Mutations in an antibody Fv modelled against a DUF2507 domain protein

The starting design was an antibody Fv that sat across helices and loops of its target, a DUF2507 domain-containing protein from Bacillales. All structures and effects on binding described here were computational predictions, not measurements.

Target: MKSSTGNDTAAEQLTVPAFGYELMRDILIPEILGKETPDILYWAGKHLARKFPLITFDEIVSFFHEAGWGTLTIKKEEKYRIEFELAGPIIGRQLEIGRESTFKLEAGFLAEQYRMQKKLITEAAEEVMKKAKKVRITVQWDQKDPSGE

Starting design: VH: DVQLQESGPSLVKPSQTLSLTCSVTGDPLRWNFWSWIRKFPGNRLEYMGYVSYQGDTKYNPSLKSRISITRDTSKNQYYLDLNSVTTEDTATYYCANLSRGYWGQGTLVTVSA VL: DIVLTQSPATLSVTPGNSVSLSCRASQSISDNLHWYQQKSHESPRLLIKYADVLESGIPSRFRGRGRGTRFRLSINSVETEDFGMYFCQQVRKEPLTFGGGTKLEIK

The prefixes H: and L: mark the antibody's heavy and light chains, each numbered sequentially, and unprefixed residues belong to the target. The heavy chain covered the loop from Phe52 to Ile55 and the helix bearing Glu59, Phe63 and Glu66. The light chain met Ile55, Glu77 and the stretch from Gln117 to Lys119. Each mutant was compared with the working design, the best found up to that point.

The first mutant changed H:tyrosine 53 to arginine and L:tyrosine 50 to tryptophan. In CDR-H2, H:Tyr53 had touched Phe52, Phe63 and Glu66; in CDR-L2, L:Tyr50 had hydrogen-bonded to the Ile55 backbone and rested on Gln117. The pair was predicted to impair binding. Arginine formed a salt bridge with Glu66 but left Phe52, while tryptophan bonded to Gln117 instead of Ile55. The new polar contacts apparently did not repay the losses.

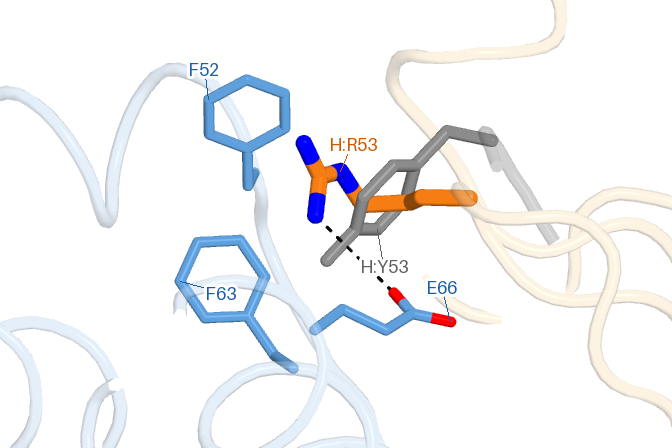
H:tyrosine 53 to arginine near Phe52, Phe63 and Glu66, with the old side chain gray, the new one orange and target residues blue. These views use one predicted model apiece and draw its polar contacts as dashes; the discussion ignores those that don't recur across predictions.

L:tyrosine 50 to histidine was combined with L:valine 91 to methionine, at a CDR-L3 position that lay against Ile55. This mutant ranked worse. Methionine extended to Thr56, but histidine lost the Ile55 backbone bond, probably lacking the reach of tyrosine's hydroxyl. H:Gln54 also lost its bond to Glu66.

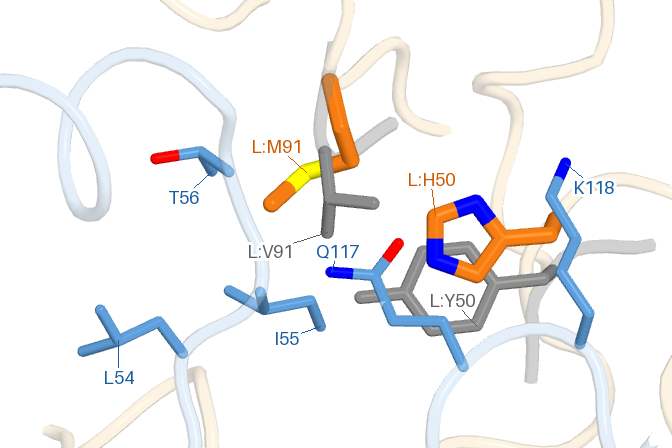
L:tyrosine 50 to histidine and L:valine 91 to methionine near Ile55, Thr56 and Gln117.

In CDR-L2, L:aspartate 52 to tyrosine replaced a salt-bridge partner of Lys144, and L:serine 56 to alanine replaced a residue that grazed Lys119. The ranking was essentially unchanged. The Fv shifted and tyrosine settled on Ser147, suggesting that the salt bridge was dispensable.

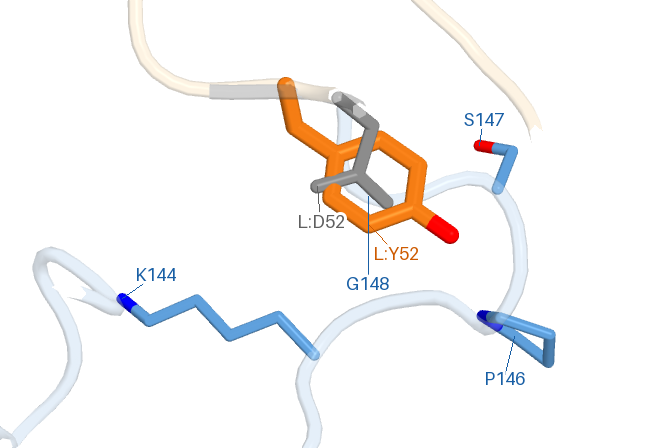
L:aspartate 52 to tyrosine near Lys144 and Ser147.

H:glutamine 54 to alanine came with L:valine 53 to aspartate. The glutamine had bonded to the Glu66 backbone, and the valine had lain against Lys118 and Lys119. The calculation disfavored this mutant. Aspartate paired with Lys119, but the Fv moved, losing the Glu66 backbone bond and light-chain contacts with Lys79, Lys144 and, through L:Leu54, Lys119. These scattered losses may have outweighed the new charge pair.

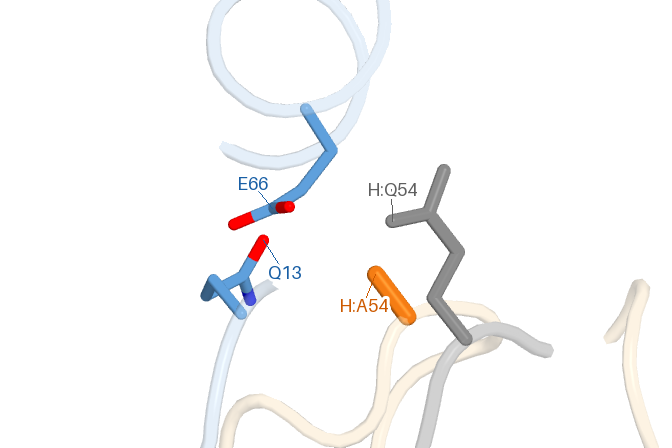
H:glutamine 54 to alanine near Gln13 and Glu66.

H:tryptophan 31 to phenylalanine altered a CDR-H1 contact with Phe52, while L:tyrosine 50 to leucine revisited the partner of Ile55 and Gln117. Together they were predicted to be harmful. Phenylalanine still met Phe52, and leucine touched Gln117 and Lys118. Like tryptophan and histidine, leucine made no bond to Ile55, a plausible shared cost, although none was tested alone.

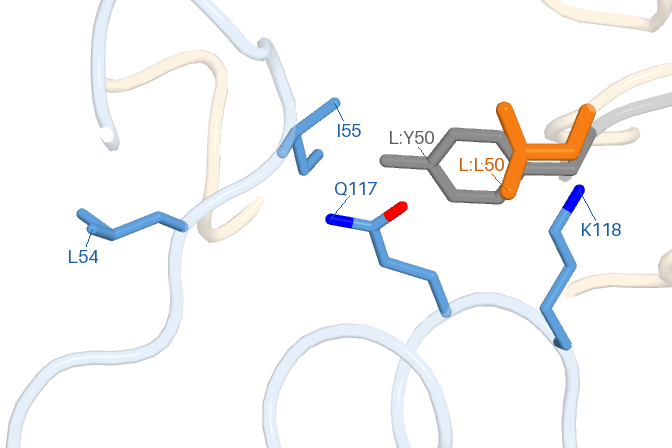
L:tyrosine 50 to leucine near Ile55, Gln117 and Lys118.

Another mutant carried H:glutamine 54 to glutamate and H:aspartate 56 to asparagine. Both CDR-H2 residues had faced Glu66, the glutamine bonding to its backbone and the aspartate holding a like charge nearby. The pair was predicted to improve binding and entered the working design. H:Glu54 bonded to Glu66 through its own backbone, and H:Asn56 hydrogen-bonded to Gln13 and Glu66. Exchanging a repelling carboxylate for a neutral amide was a likely benefit, though the two mutations were not separated.

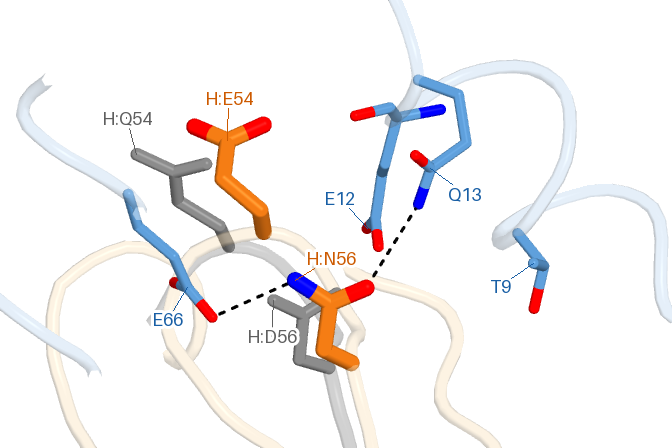
H:glutamine 54 to glutamate and H:aspartate 56 to asparagine near Gln13 and Glu66.

H:glycine 55 to aspartate was paired with the framework mutation L:lysine 49 to threonine. The glycine backbone had bonded to Glu12, and the lysine had brushed Met116. The result ranked worse. The Fv shifted, aspartate found no lasting partner, and H:Glu54 left Glu66. A side chain in place of glycine may have strained the loop or brought unwelcome charge to an acidic surface.

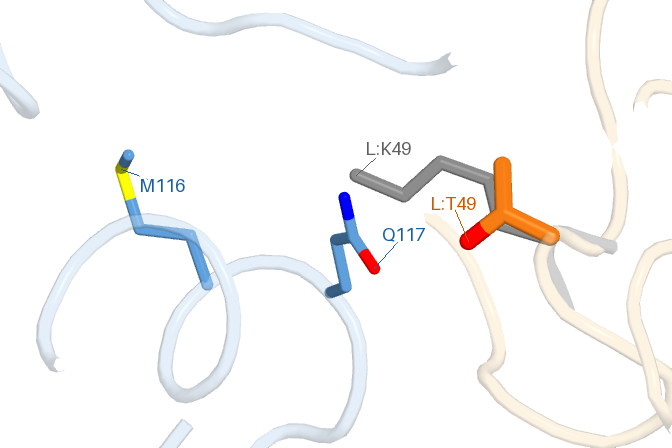
L:lysine 49 to threonine near Met116 and Gln117.

H:tyrosine 50 to phenylalanine affected a CDR-H2 residue in slight contact with Asp58 and Ser62, and L:arginine 92 to lysine affected the CDR-L3 salt bridge to Glu77. These were predicted to be harmless but brought no gain. Phenylalanine still skimmed Ser62 and lysine kept the bridge, so the ring and the positive charge seemed sufficient.

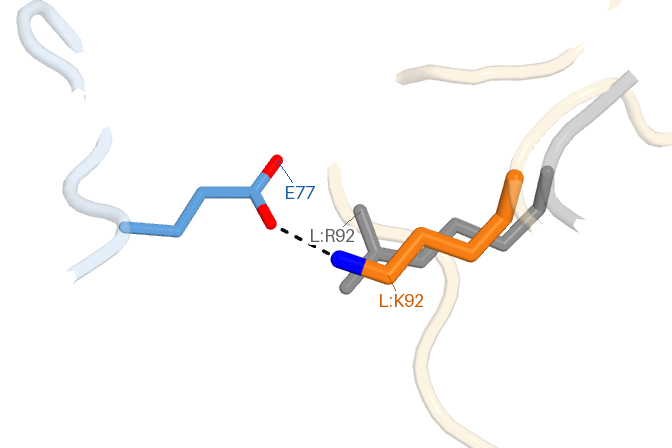
L:arginine 92 to lysine near Glu77.

Next came H:tyrosine 53 to leucine and H:lysine 58 to arginine, both in CDR-H2. The tyrosine had rested on Phe52 and Phe63, and the lysine formed a salt bridge with Asp58 in the working design. Binding was predicted to be impaired. In a shifted complex, leucine retained Phe63 but not Phe52, and arginine made no lasting contact. Either loss could have contributed.

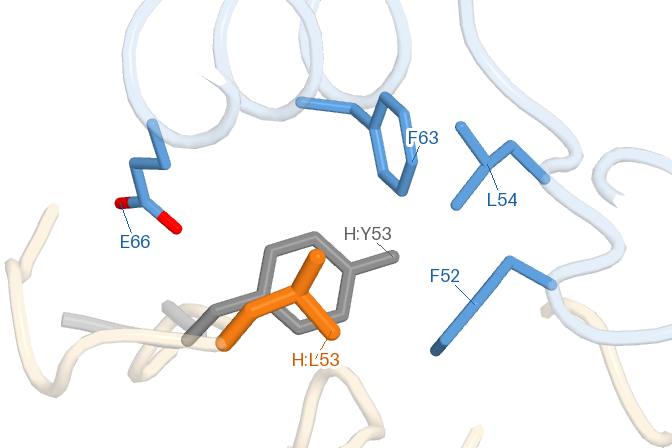
H:tyrosine 53 to leucine near Phe52, Phe63 and Glu66.

H:lysine 58 to arginine, at the Asp58 salt bridge, was also combined with H:tyrosine 50 to glutamate, at the edge of Asp58 and Ser62. This mutant ranked far worse. Glutamate lay against Glu59, arginine touched Asp58 without bridging to it, and L:Leu96 lost Thr56. Charge repulsion probably compounded the missing salt bridge.

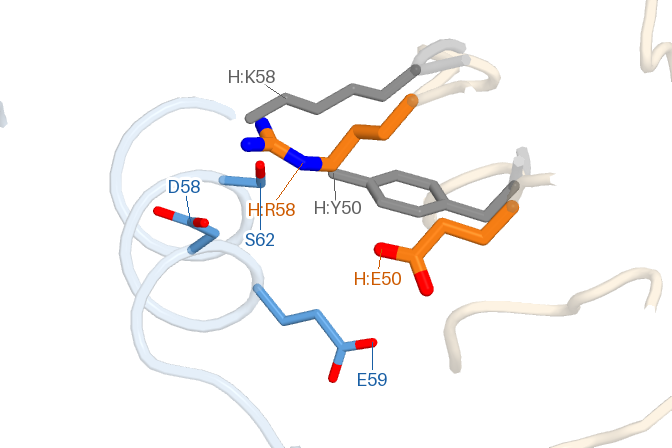
H:lysine 58 to arginine and H:tyrosine 50 to glutamate near Asp58, Glu59 and Ser62.

H:tyrosine 50 to asparagine changed the same lightly contacting residue, while H:serine 52 to glycine removed a hydroxyl bonded to Glu66. The combination was disfavored by the calculation. Asparagine had no consistent contact and glycine only grazed Glu66. The lost bond offered one explanation, and the loss of a ring that might support the loop offered another.

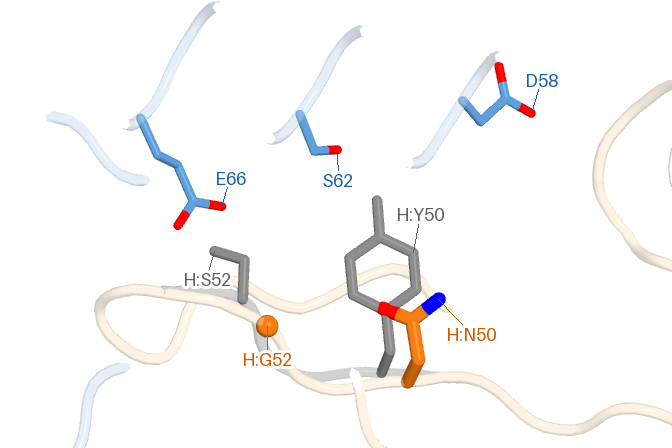
H:serine 52 to glycine and H:tyrosine 50 to asparagine near Asp58, Ser62 and Glu66.

H:glycine 101 to alanine, at a CDR-H3 position with no regular target contact, accompanied L:glutamate 94 to methionine, at a CDR-L3 position against the like-charged Asp58. The calculation favored this mutant, and it became the working design. Methionine kept the contact without the charge, plausibly relieving repulsion. Alanine still made no contact, leaving its contribution unexplained.

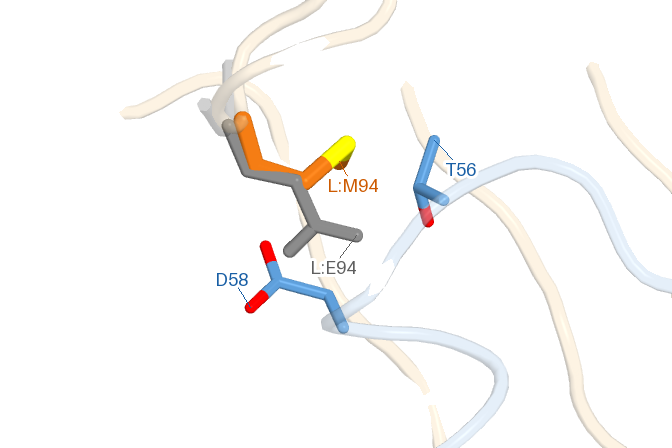
L:glutamate 94 to methionine near Thr56 and Asp58.

H:tryptophan 31 to glycine took away the ring on Phe52, and L:histidine 34 to lysine replaced a CDR-L1 residue just reaching Ile55. They were predicted to be very harmful. Lysine pressed against Ile55, but glycine made no contact, and the Fv moved, separating H:Tyr53 from both phenylalanines and breaking the bond from H:Glu54 to Glu66. The tryptophan may have steadied this whole region.

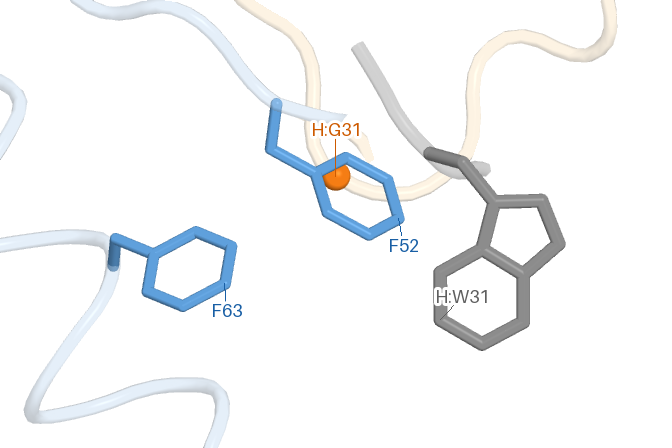
H:tryptophan 31 to glycine near Phe52 and Phe63, with the old binder laid onto the new pose.

H:phenylalanine 33 to histidine was tested with H:glutamate 54 to valine. The CDR-H1 phenylalanine had touched Leu54, Glu59 and Ser62, and the glutamate had bonded to Glu66. The calculation registered little difference. As the Fv shifted, new hydrogen bonds from histidine to Glu59 and from L:Ser30 to Glu77 perhaps offset the lost contacts. Valine still touched Glu66.

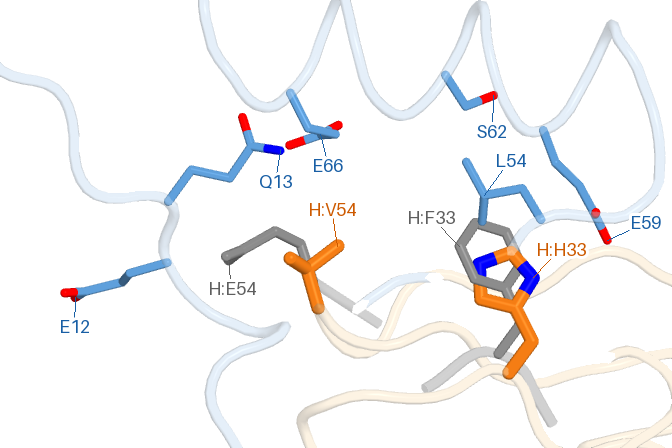
H:phenylalanine 33 to histidine and H:glutamate 54 to valine near Leu54, Glu59, Ser62 and Glu66.

H:asparagine 56 to isoleucine removed the amide bonded to Gln13 and Glu66, while H:serine 99 to alanine removed a CDR-H3 hydroxyl bonded to the Pro53 backbone. The predicted effect was neutral. Isoleucine leaned on Glu66, and alanine stayed against Leu54 and Ile55. Avoiding negative charge at H:56 may therefore have mattered more than hydrogen bonding there.

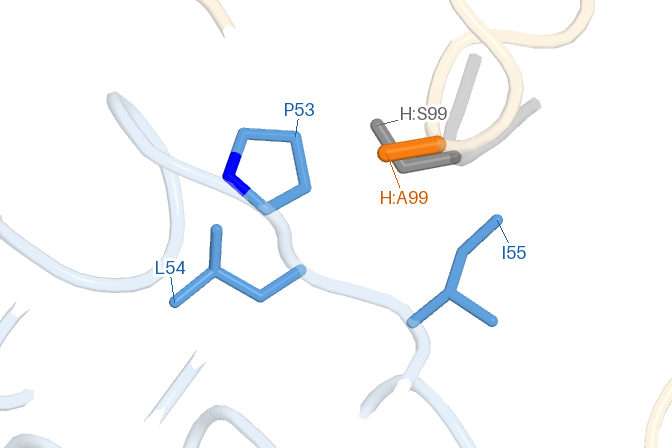
H:serine 99 to alanine near Pro53, Leu54 and Ile55.

H:tyrosine 53 to leucine, beside Phe52 and Phe63, was paired with H:asparagine 56 to arginine, at the link to Gln13 and Glu66. The mutant ranked worse. Leucine kept both phenylalanine contacts this time, and arginine touched Glu66 without forming a salt bridge. The contacts did not clearly explain the decline, although leucine may have fitted less well than an aromatic ring.

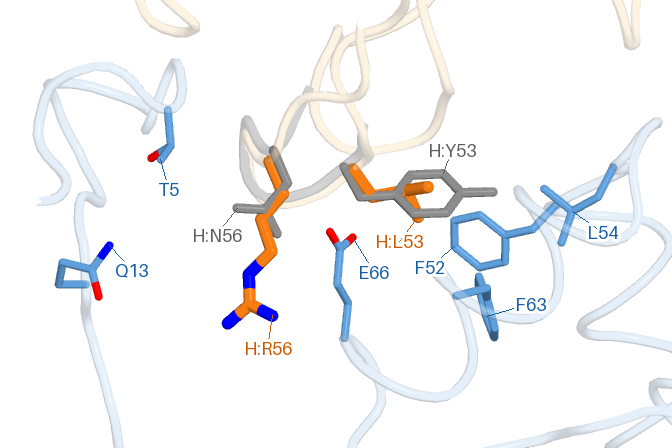
H:tyrosine 53 to leucine and H:asparagine 56 to arginine near Gln13, Phe52, Phe63 and Glu66.

The best design carried H:glutamine 54 to glutamate, H:aspartate 56 to asparagine, H:glycine 101 to alanine and L:glutamate 94 to methionine. It ranked far better than the start, with moderate confidence in its predicted interface.

Final design: VH: DVQLQESGPSLVKPSQTLSLTCSVTGDPLRWNFWSWIRKFPGNRLEYMGYVSYEGNTKYNPSLKSRISITRDTSKNQYYLDLNSVTTEDTATYYCANLSRAYWGQGTLVTVSA VL: DIVLTQSPATLSVTPGNSVSLSCRASQSISDNLHWYQQKSHESPRLLIKYADVLESGIPSRFRGRGRGTRFRLSINSVETEDFGMYFCQQVRKMPLTFGGGTKLEIK

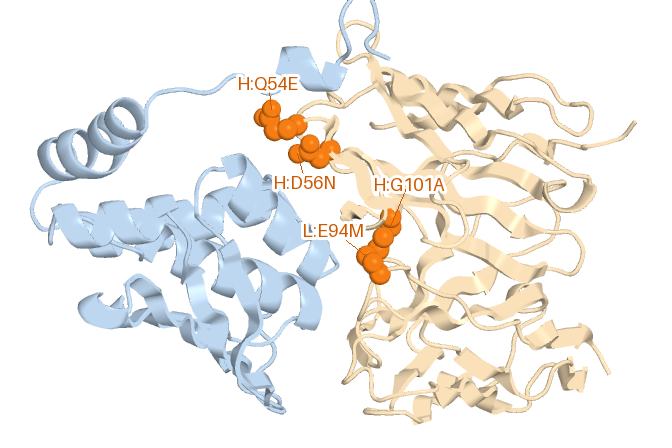
The final complex, with the target pale blue, the binder pale orange and side chains differing from the start as orange spheres.

Because mutations came in pairs, preferences at single positions remained inferences. The predictions favored aromatic residues against Phe52 and Phe63, as H:Trp31 and H:Tyr53 provided, and a tyrosine at L:50 able to reach the Ile55 backbone. Along the acidic helix, they favored H:Ser52 bonding to Glu66, H:Lys58 pairing with Asp58, an aromatic ring at H:50, and uncharged side chains at H:56 and L:94. Either arginine or lysine suited L:92, opposite Glu77. The changes to avoid were stripping away aromatic contacts, replacing H:Gly55 with aspartate, and pointing carboxylates at the acidic helix, although glutamate was accommodated at H:54, where it bonded through its backbone. Adding arginine opposite these acids brought no predicted gain in any combination tried.